The target is bacterial 6,7-dimethyl-8-ribityllumazine synthase: MTSTDTTSSKQTVAFIQACWHRDIVDRCKESFQKEMSSRSDINVECFEVAGAFEIPLHAKLLAQTGKYAAIVGAGLVTNSGIYRHEYVAQAVVSGLMQVQLETTTPVFSVVLTPHNFHNSEEHISFFREHFVVKGAEAASACISTLASLAKLKA

The starting design is an 83-residue minibinder: SGAVAALMAEIRAAAEDEELVLTEEEIRATFRRFGPRAMEALRELRESGVATQEEVDQLFDQIYDLMSEFEDAGLARYRRANQ

Backbone model:
């Protein structure tokens, strides 16, 4: 008996973010959540990981649960640390593509790698505004893709 | 679009003007004005339908690179003028 069968048609999406530059990346999460709630009945679950390198593994493990209809990975990778930021971004995007294909779960990436990033309020504010746009775009892509996939299953 | 192209030309001209010596405060104030203007111009371009999302993203990157160049060039000129 499934009297609480309220999830039979309701989908859940995972939003995974790296913890670096939270003041910027949180704007993407908030925008994504707002657009998803205003344009769908899809539930959003949020996760935070230590860095961009950890996003693909987390995405794979979540996809393997079968609970998530789609996964979004978000982060801002700047010139710091041991590796060049281009290599980090390439590895993350390639890993997310692999997760998508291996698990047949849609995966969307909002992992940006600005050249010459300055850790000043002026630069941070500019990227804050941009990540709001990217979050809304990711929500639109997510909703559109899920609708398209539902037609394949019909 | 015309607005995006005009803004990029303005930023580039300011970055390349060897006689334009701004204080750090003036550089920050100018940078703060570029940001909202860029976002508005990009928003208008997105809404016009004449550019793809990828093209708009590429223009965002280009504008940001020019804004950073303006700041770097401006600071370099300020330092030289105050030796």
């Amino acid at each position: 008996m499934t009297s609480t069968d309220t999830t039979s048609s309701k989908q859940t999406v995972a939003f995974i973010q790296a913890c670096w530059h939270r003041d910027i990346v949180d704007r993407c999460k908030e925008s994504f959540q707002k657009e998803m709630s205003s344009r769908s009945d899809i539930n959003v679950e949020c996760f935070e990981v230590a860095g961009a390198f950890e996003i693909p593994l987390h995405a794979k493990l979540l996809a393997q649960t079968g609970k998530y209809a789609a996964i979004v990975g978000a982060g801002l990778v700047t010139n710091s640390g041991i590796y060049r930021h281009e290599y980090v971004a390439q590895a993350v995007v390639s890993g997310l593509m692999q997760v998508q294909l291996e698990t047949t779960t849609p995966v969307f990436s909002v992992v940006l790698t600005p050249h010459n990033f300055h850790n000043s309020e002026e630069h941070i504010s500019f990227f804050r505004e941009h990540f709001v746009v990217k979050g809304a775009e990711a929500a639109s892509a997510c909703i559109s893709t899920l609708a398209s996939l539902a037609k394949l299953k019909a | 679009s015309g607005a995006v192209a005009a803004l990029m030309a303005e930023i580039r001209a300011a970055a390349e003007d060897e006689e334009l010596v701004l204080t750090e405060e003036e550089i920050r104030a100018t940078f703060r004005r570029f940001g909202p203007r860029a976002m508005e111009a990009l928003r208008e371009l997105r809404e016009s339908g004449v550019a793809t999302q990828e093209e708009v993203d590429q223009l965002f990157d280009q504008i940001y690179d020019l804004m950073s160049e303006f700041e770097d060039a401006g600071l370099a000129r300020y330092r030289r003028a105050n030796q």

The site comprises a target loop, P114 to H118, and the helical stretch from E122 to E137. Aromatic residues H123, F126, F127 and H130 occupy the middle of that stretch, with E122 at one end and K134 and E137 at the other. The binder meets this surface with its second and third helices. All structures and binding outcomes described here are computed, and none comes from an experiment. Each variant makes one substitution in the current lead, the best design so far, and is compared with it.

The first variant changes E to K at position 71, in the binder's third helix, and predicted binding is much weaker. The glutamate hydrogen-bonds to target H123, whereas the lysine forms a salt bridge with target E122. The neighbouring bond from binder D72 to target N116 also disappears. The new charge pair apparently cannot repay those losses, so E71 stays.

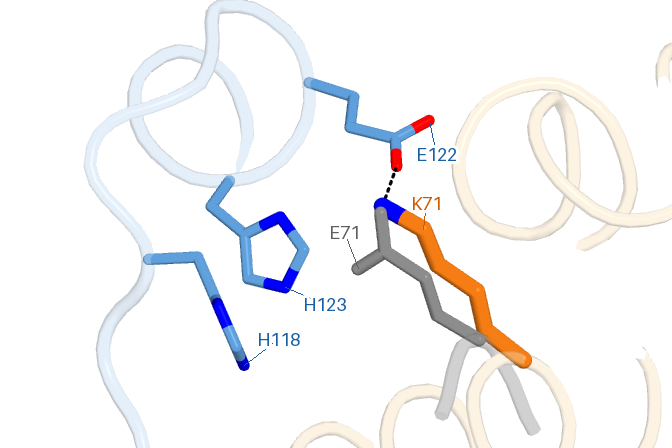
E to K at binder position 71 with target H118, E122 and H123, showing the old side chain in gray, the new one in orange and target residues in blue. These views use one predicted model apiece and draw its polar contacts as dashes; the text goes by what most predictions agree on, which may be fewer bonds.

Changing M to F at position 39, in the second helix, is predicted to strengthen binding. Both side chains lie against target F126, E129 and H130, and binder A38 loses its contact with F126. Since position 39 gains no partner, the benefit probably comes from fit: a rigid ring may suit this aromatic patch better than a flexible methionine. This variant becomes the current lead.

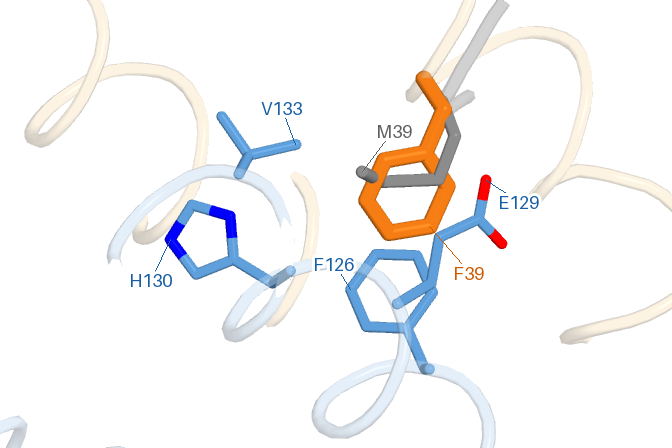
M to F at binder position 39, with target F126, E129, H130 and V133.

With E to A at position 71, predicted binding is reduced. Alanine cannot make the glutamate's hydrogen bond to target H123 and finds no other lasting contact. Both replacements at this position give up that bond and both do worse, which suggests that it contributes. The glutamate is retained.

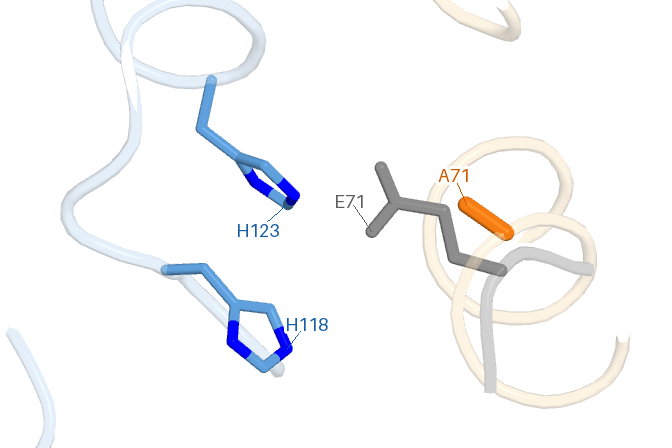
E to A at binder position 71, with target H118 and H123.

The variant with F to E at position 60, in the third helix, comes out far behind in the prediction. The phenylalanine rests against target F126, F127 and H130. With glutamate, the binder cannot be placed reliably, so its new contacts are unknown. A likely cause is the cost of burying a charge where a nonpolar ring sits, and F60 is kept.

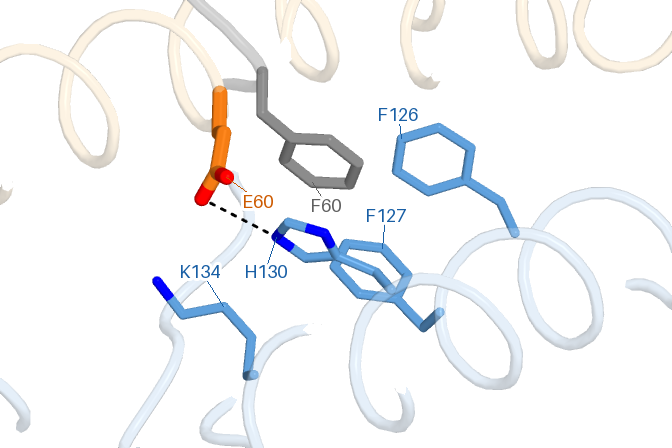
F to E at binder position 60, with target F126, F127, H130 and K134.

Substituting D to M at position 57, also in the third helix, is predicted to weaken binding sharply. The aspartate forms a salt bridge with target K134 while lying near the negative charge of target E137. Methionine removes both the attraction and the possible repulsion, and the modelled binding arrangement becomes uncertain. The salt bridge seems to matter more, and D57 remains.

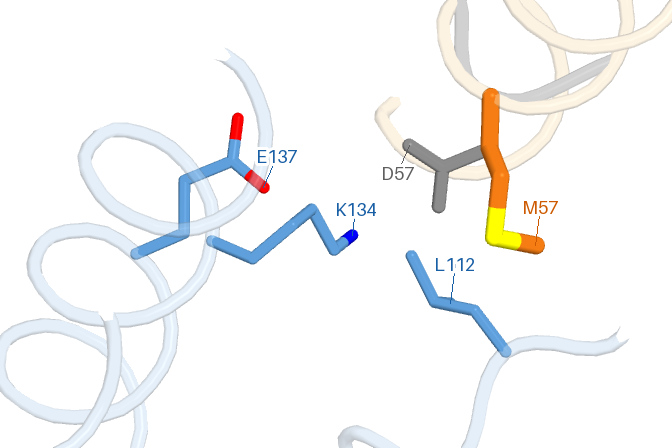
D to M at binder position 57, with the variant laid onto the earlier design's pose beside target L112, K134 and E137.

Predicted binding is weaker after D to N at position 72, further along the third helix. The aspartate hydrogen-bonds to target N116 in the loop, but the asparagine only grazes target H118. The side chains are nearly the same size, so charge or the pattern of hydrogen-bond donors and acceptors probably makes the difference. The substitution is dropped.

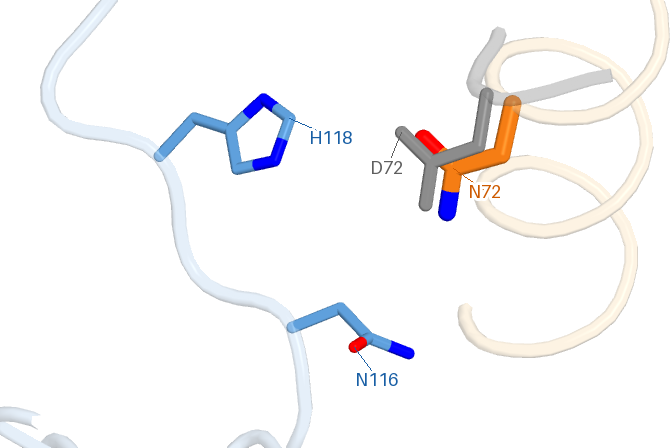
D to N at binder position 72, with target N116 and H118.

In the second helix, F to W at position 31 comes out ahead in the prediction. Tryptophan preserves the phenylalanine's contacts with target E122, H123 and F126 and adds a hydrogen bond to the backbone of E122. Binder R28 also settles against that glutamate. The indole ring offers both an aromatic face and an NH donor, a plausible advantage here. W31 joins F39 in the current lead.

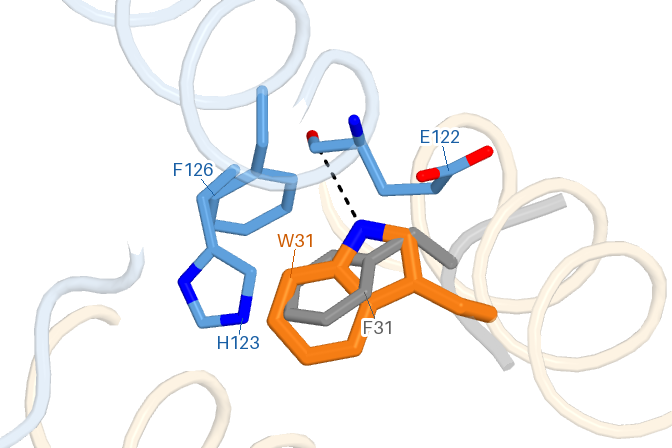
F to W at binder position 31, with target E122, H123 and F126.

With A to E at position 76, predicted binding is essentially unchanged. This position lies late in the third helix, and neither side chain makes a persistent contact with the target, so the added charge appears to have little to act on. The current lead keeps its alanine.

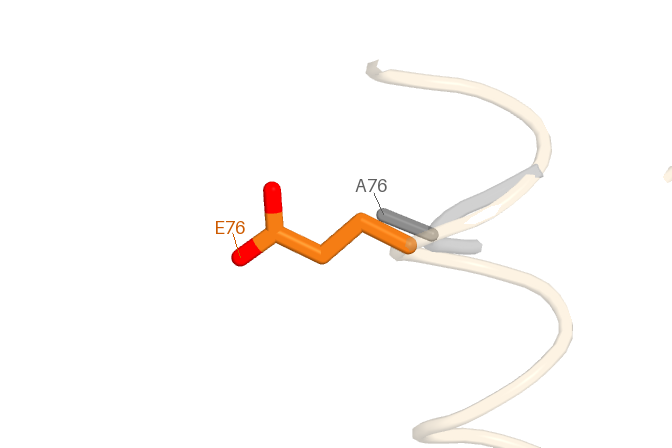
A to E at binder position 76, with no target residue close enough to be drawn.

Changing F to S at position 39 greatly reduces predicted binding. Where the ring covers target F126, E129 and H130, the small, polar serine merely brushes F126 and E129. Binder A38 now touches target F126 and binder R46 touches target V133, but these contacts apparently cannot replace the lost surface. F39 stays.

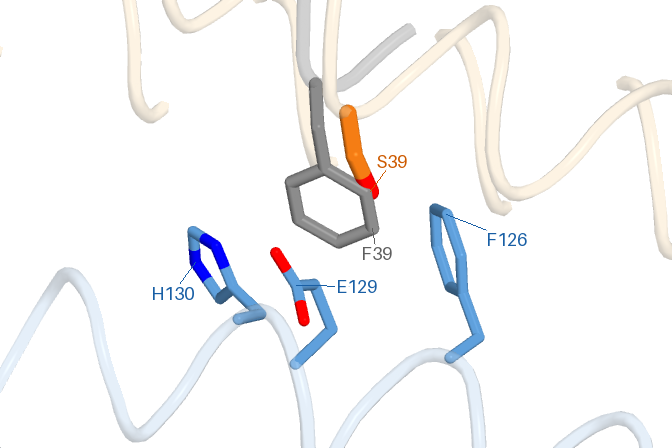
F to S at binder position 39, with target F126, E129 and H130.

Predicted binding is much weaker with R to L at position 46, in the second helix. In the current lead, the arginine forms a salt bridge with target E137, while the shorter, neutral leucine holds no steady contact. Binder Q53 gains a hydrogen bond to E137, and binder E71 loses one to target H118. The missing charge pair is the most direct explanation, and the arginine is kept.

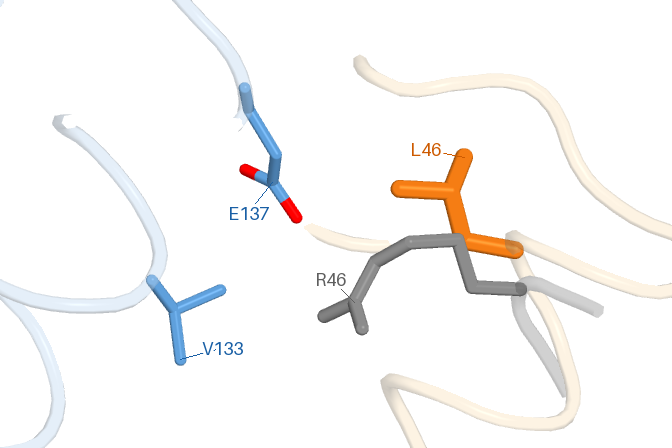
R to L at binder position 46, with target V133 and E137.

The substitution F to Q at position 39 comes out behind in the prediction. Glutamine still lies against target F126 and hydrogen-bonds to its backbone, but it gives up the ring's contacts with target E129 and H130. Elsewhere, binder A38, R46 and Q53 gain contacts with target F126, V133 and E137, respectively. Broad coverage seems to be worth more than these additions, so the current lead stands.

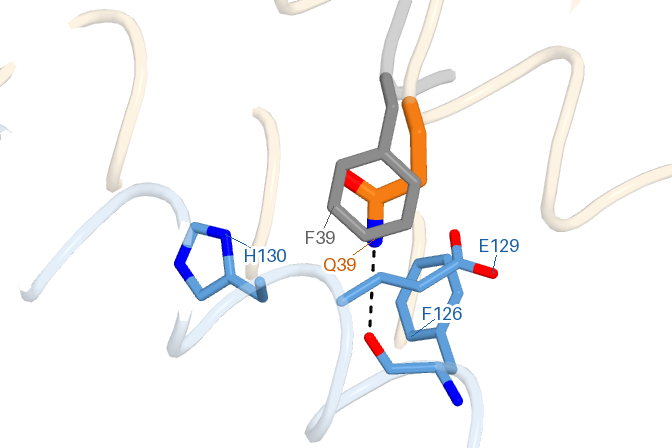
F to Q at binder position 39, with target F126, E129 and H130.

Going from F to I at position 39 is predicted to weaken binding greatly. Of the ring's target partners, isoleucine retains only F126. New contacts from binder A38, R46 and E71 to target F126, V133 and H118 do not compensate, and F39 is again retained. Hydrophobicity alone appears insufficient, since the longer, polar glutamine loses less. Reach and shape probably matter: only methionine and phenylalanine extend to target H130, and the flat ring does best.

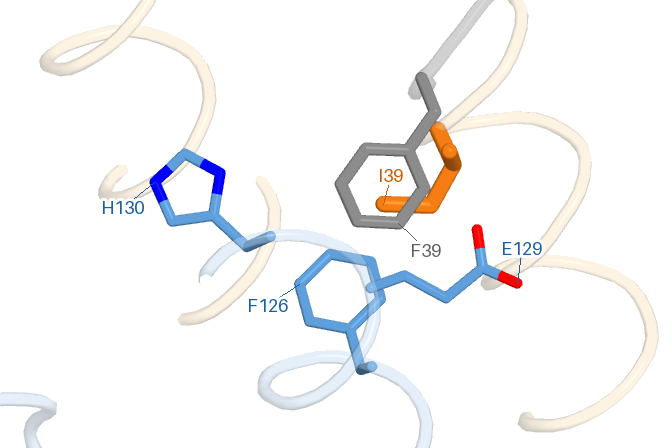
F to I at binder position 39, with target F126, E129 and H130.

With G to Q at position 35, in the second helix, predicted binding is improved. Glycine has no side chain and only skims target F126. Glutamine leans against that ring and hydrogen-bonds to target E129 and to both the side chain and backbone of target S125. Filling this space with an amide that has polar partners apparently outweighs the loss of the bond from binder E71 to target H118. Q35 is carried forward with W31 and F39.

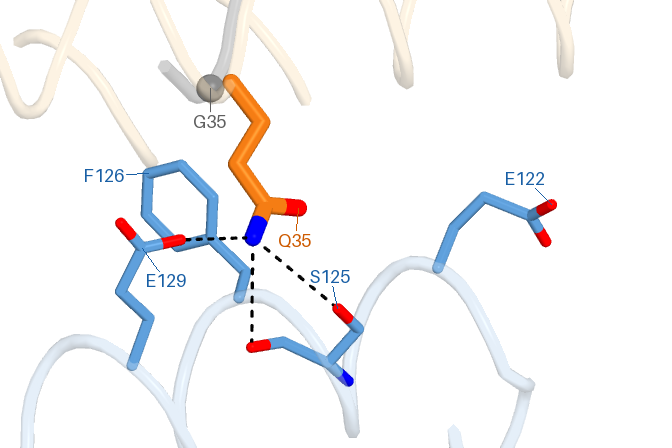
G to Q at binder position 35, with target E122, S125, F126 and E129.

In the third helix, Y to H at position 64 leaves predicted binding about the same. Histidine preserves the tyrosine's hydrogen bond to target H123 and its contacts with target F126 and F127. It loses the packing against target P114 and H123 and the bond to the backbone of target N116. New hydrogen bonds from binder D65 to target H115 and from binder E71 to target H118 may offset this. The current lead keeps Y64.

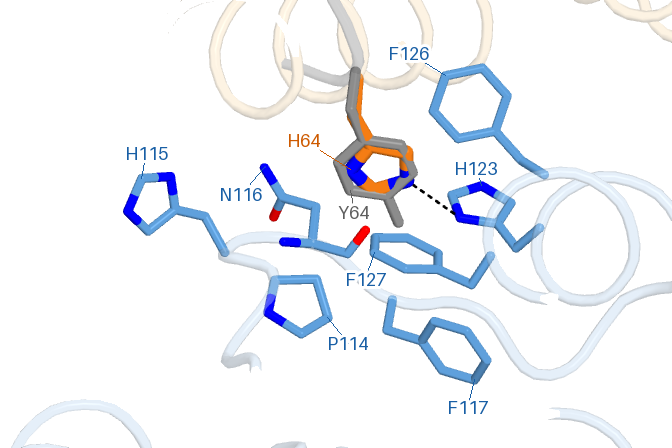
Y to H at binder position 64, with target residues including P114, H115, N116, H123, F126 and F127.

The variant with Q to A at position 53, in the third helix, comes out roughly level in the prediction. The glutamine rests against target E137 and the alanine has no lasting partner, while binder D65 gains a hydrogen bond to target H115. The glutamine's contact may be minor, or its loss may be balanced by that gain. The substitution is not adopted.

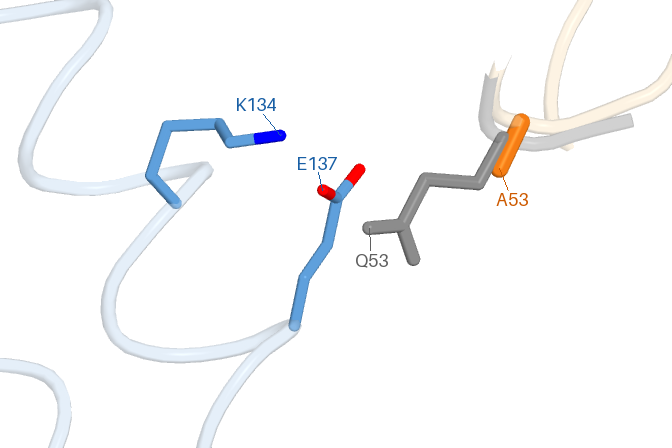
Q to A at binder position 53, with target K134 and E137.

Predicted binding is little changed by V to S at position 56, also in the third helix. Neither valine nor serine engages the target consistently, which fits the indifference to polarity here. V56 remains.

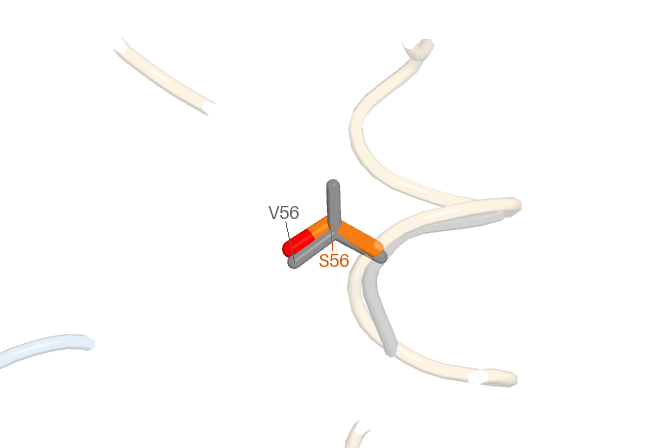
V to S at binder position 56, with no target residue near enough to be drawn.

The best design overall combines F to W at position 31, G to Q at position 35 and M to F at position 39, on successive turns of the second helix. Its predicted binding is much stronger than that of the starting design, and its interface is modelled with confidence.

Its sequence is: SGAVAALMAEIRAAAEDEELVLTEEEIRATWRRFQPRAFEALRELRESGVATQEEVDQLFDQIYDLMSEFEDAGLARYRRANQ

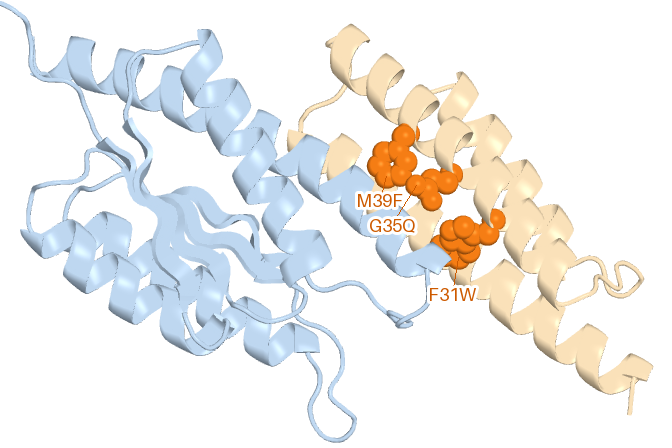
The whole final complex, with the target in pale blue, the binder in pale orange and the side chains that differ from the start as orange spheres.

For this target, the predictions favor a binder that surrounds target F126 and its neighbours with aromatic rings: tryptophan at binder position 31, phenylalanine at 39 and 60, and tyrosine or histidine at 64. They also favor hydrogen bonds that come without sacrificing packing, as from binder W31 and Q35. Around this centre, they favor matched polar groups: binder R46 with target E137, binder D57 with target K134, and binder E71 with target H123. Aspartate is preferred to asparagine at binder position 72, although its bond to target N116 is not a steady feature of the final interface.

The changes to avoid, according to the predictions, are a small, polar or beta-branched side chain at binder position 39, a negative charge at 60, hydrophobic replacements for the salt bridges at 46 and 57, and removal or reversal of the charge at 71. Binder positions 53, 56 and 76 tolerate the substitutions tried and appear to carry little of the interface.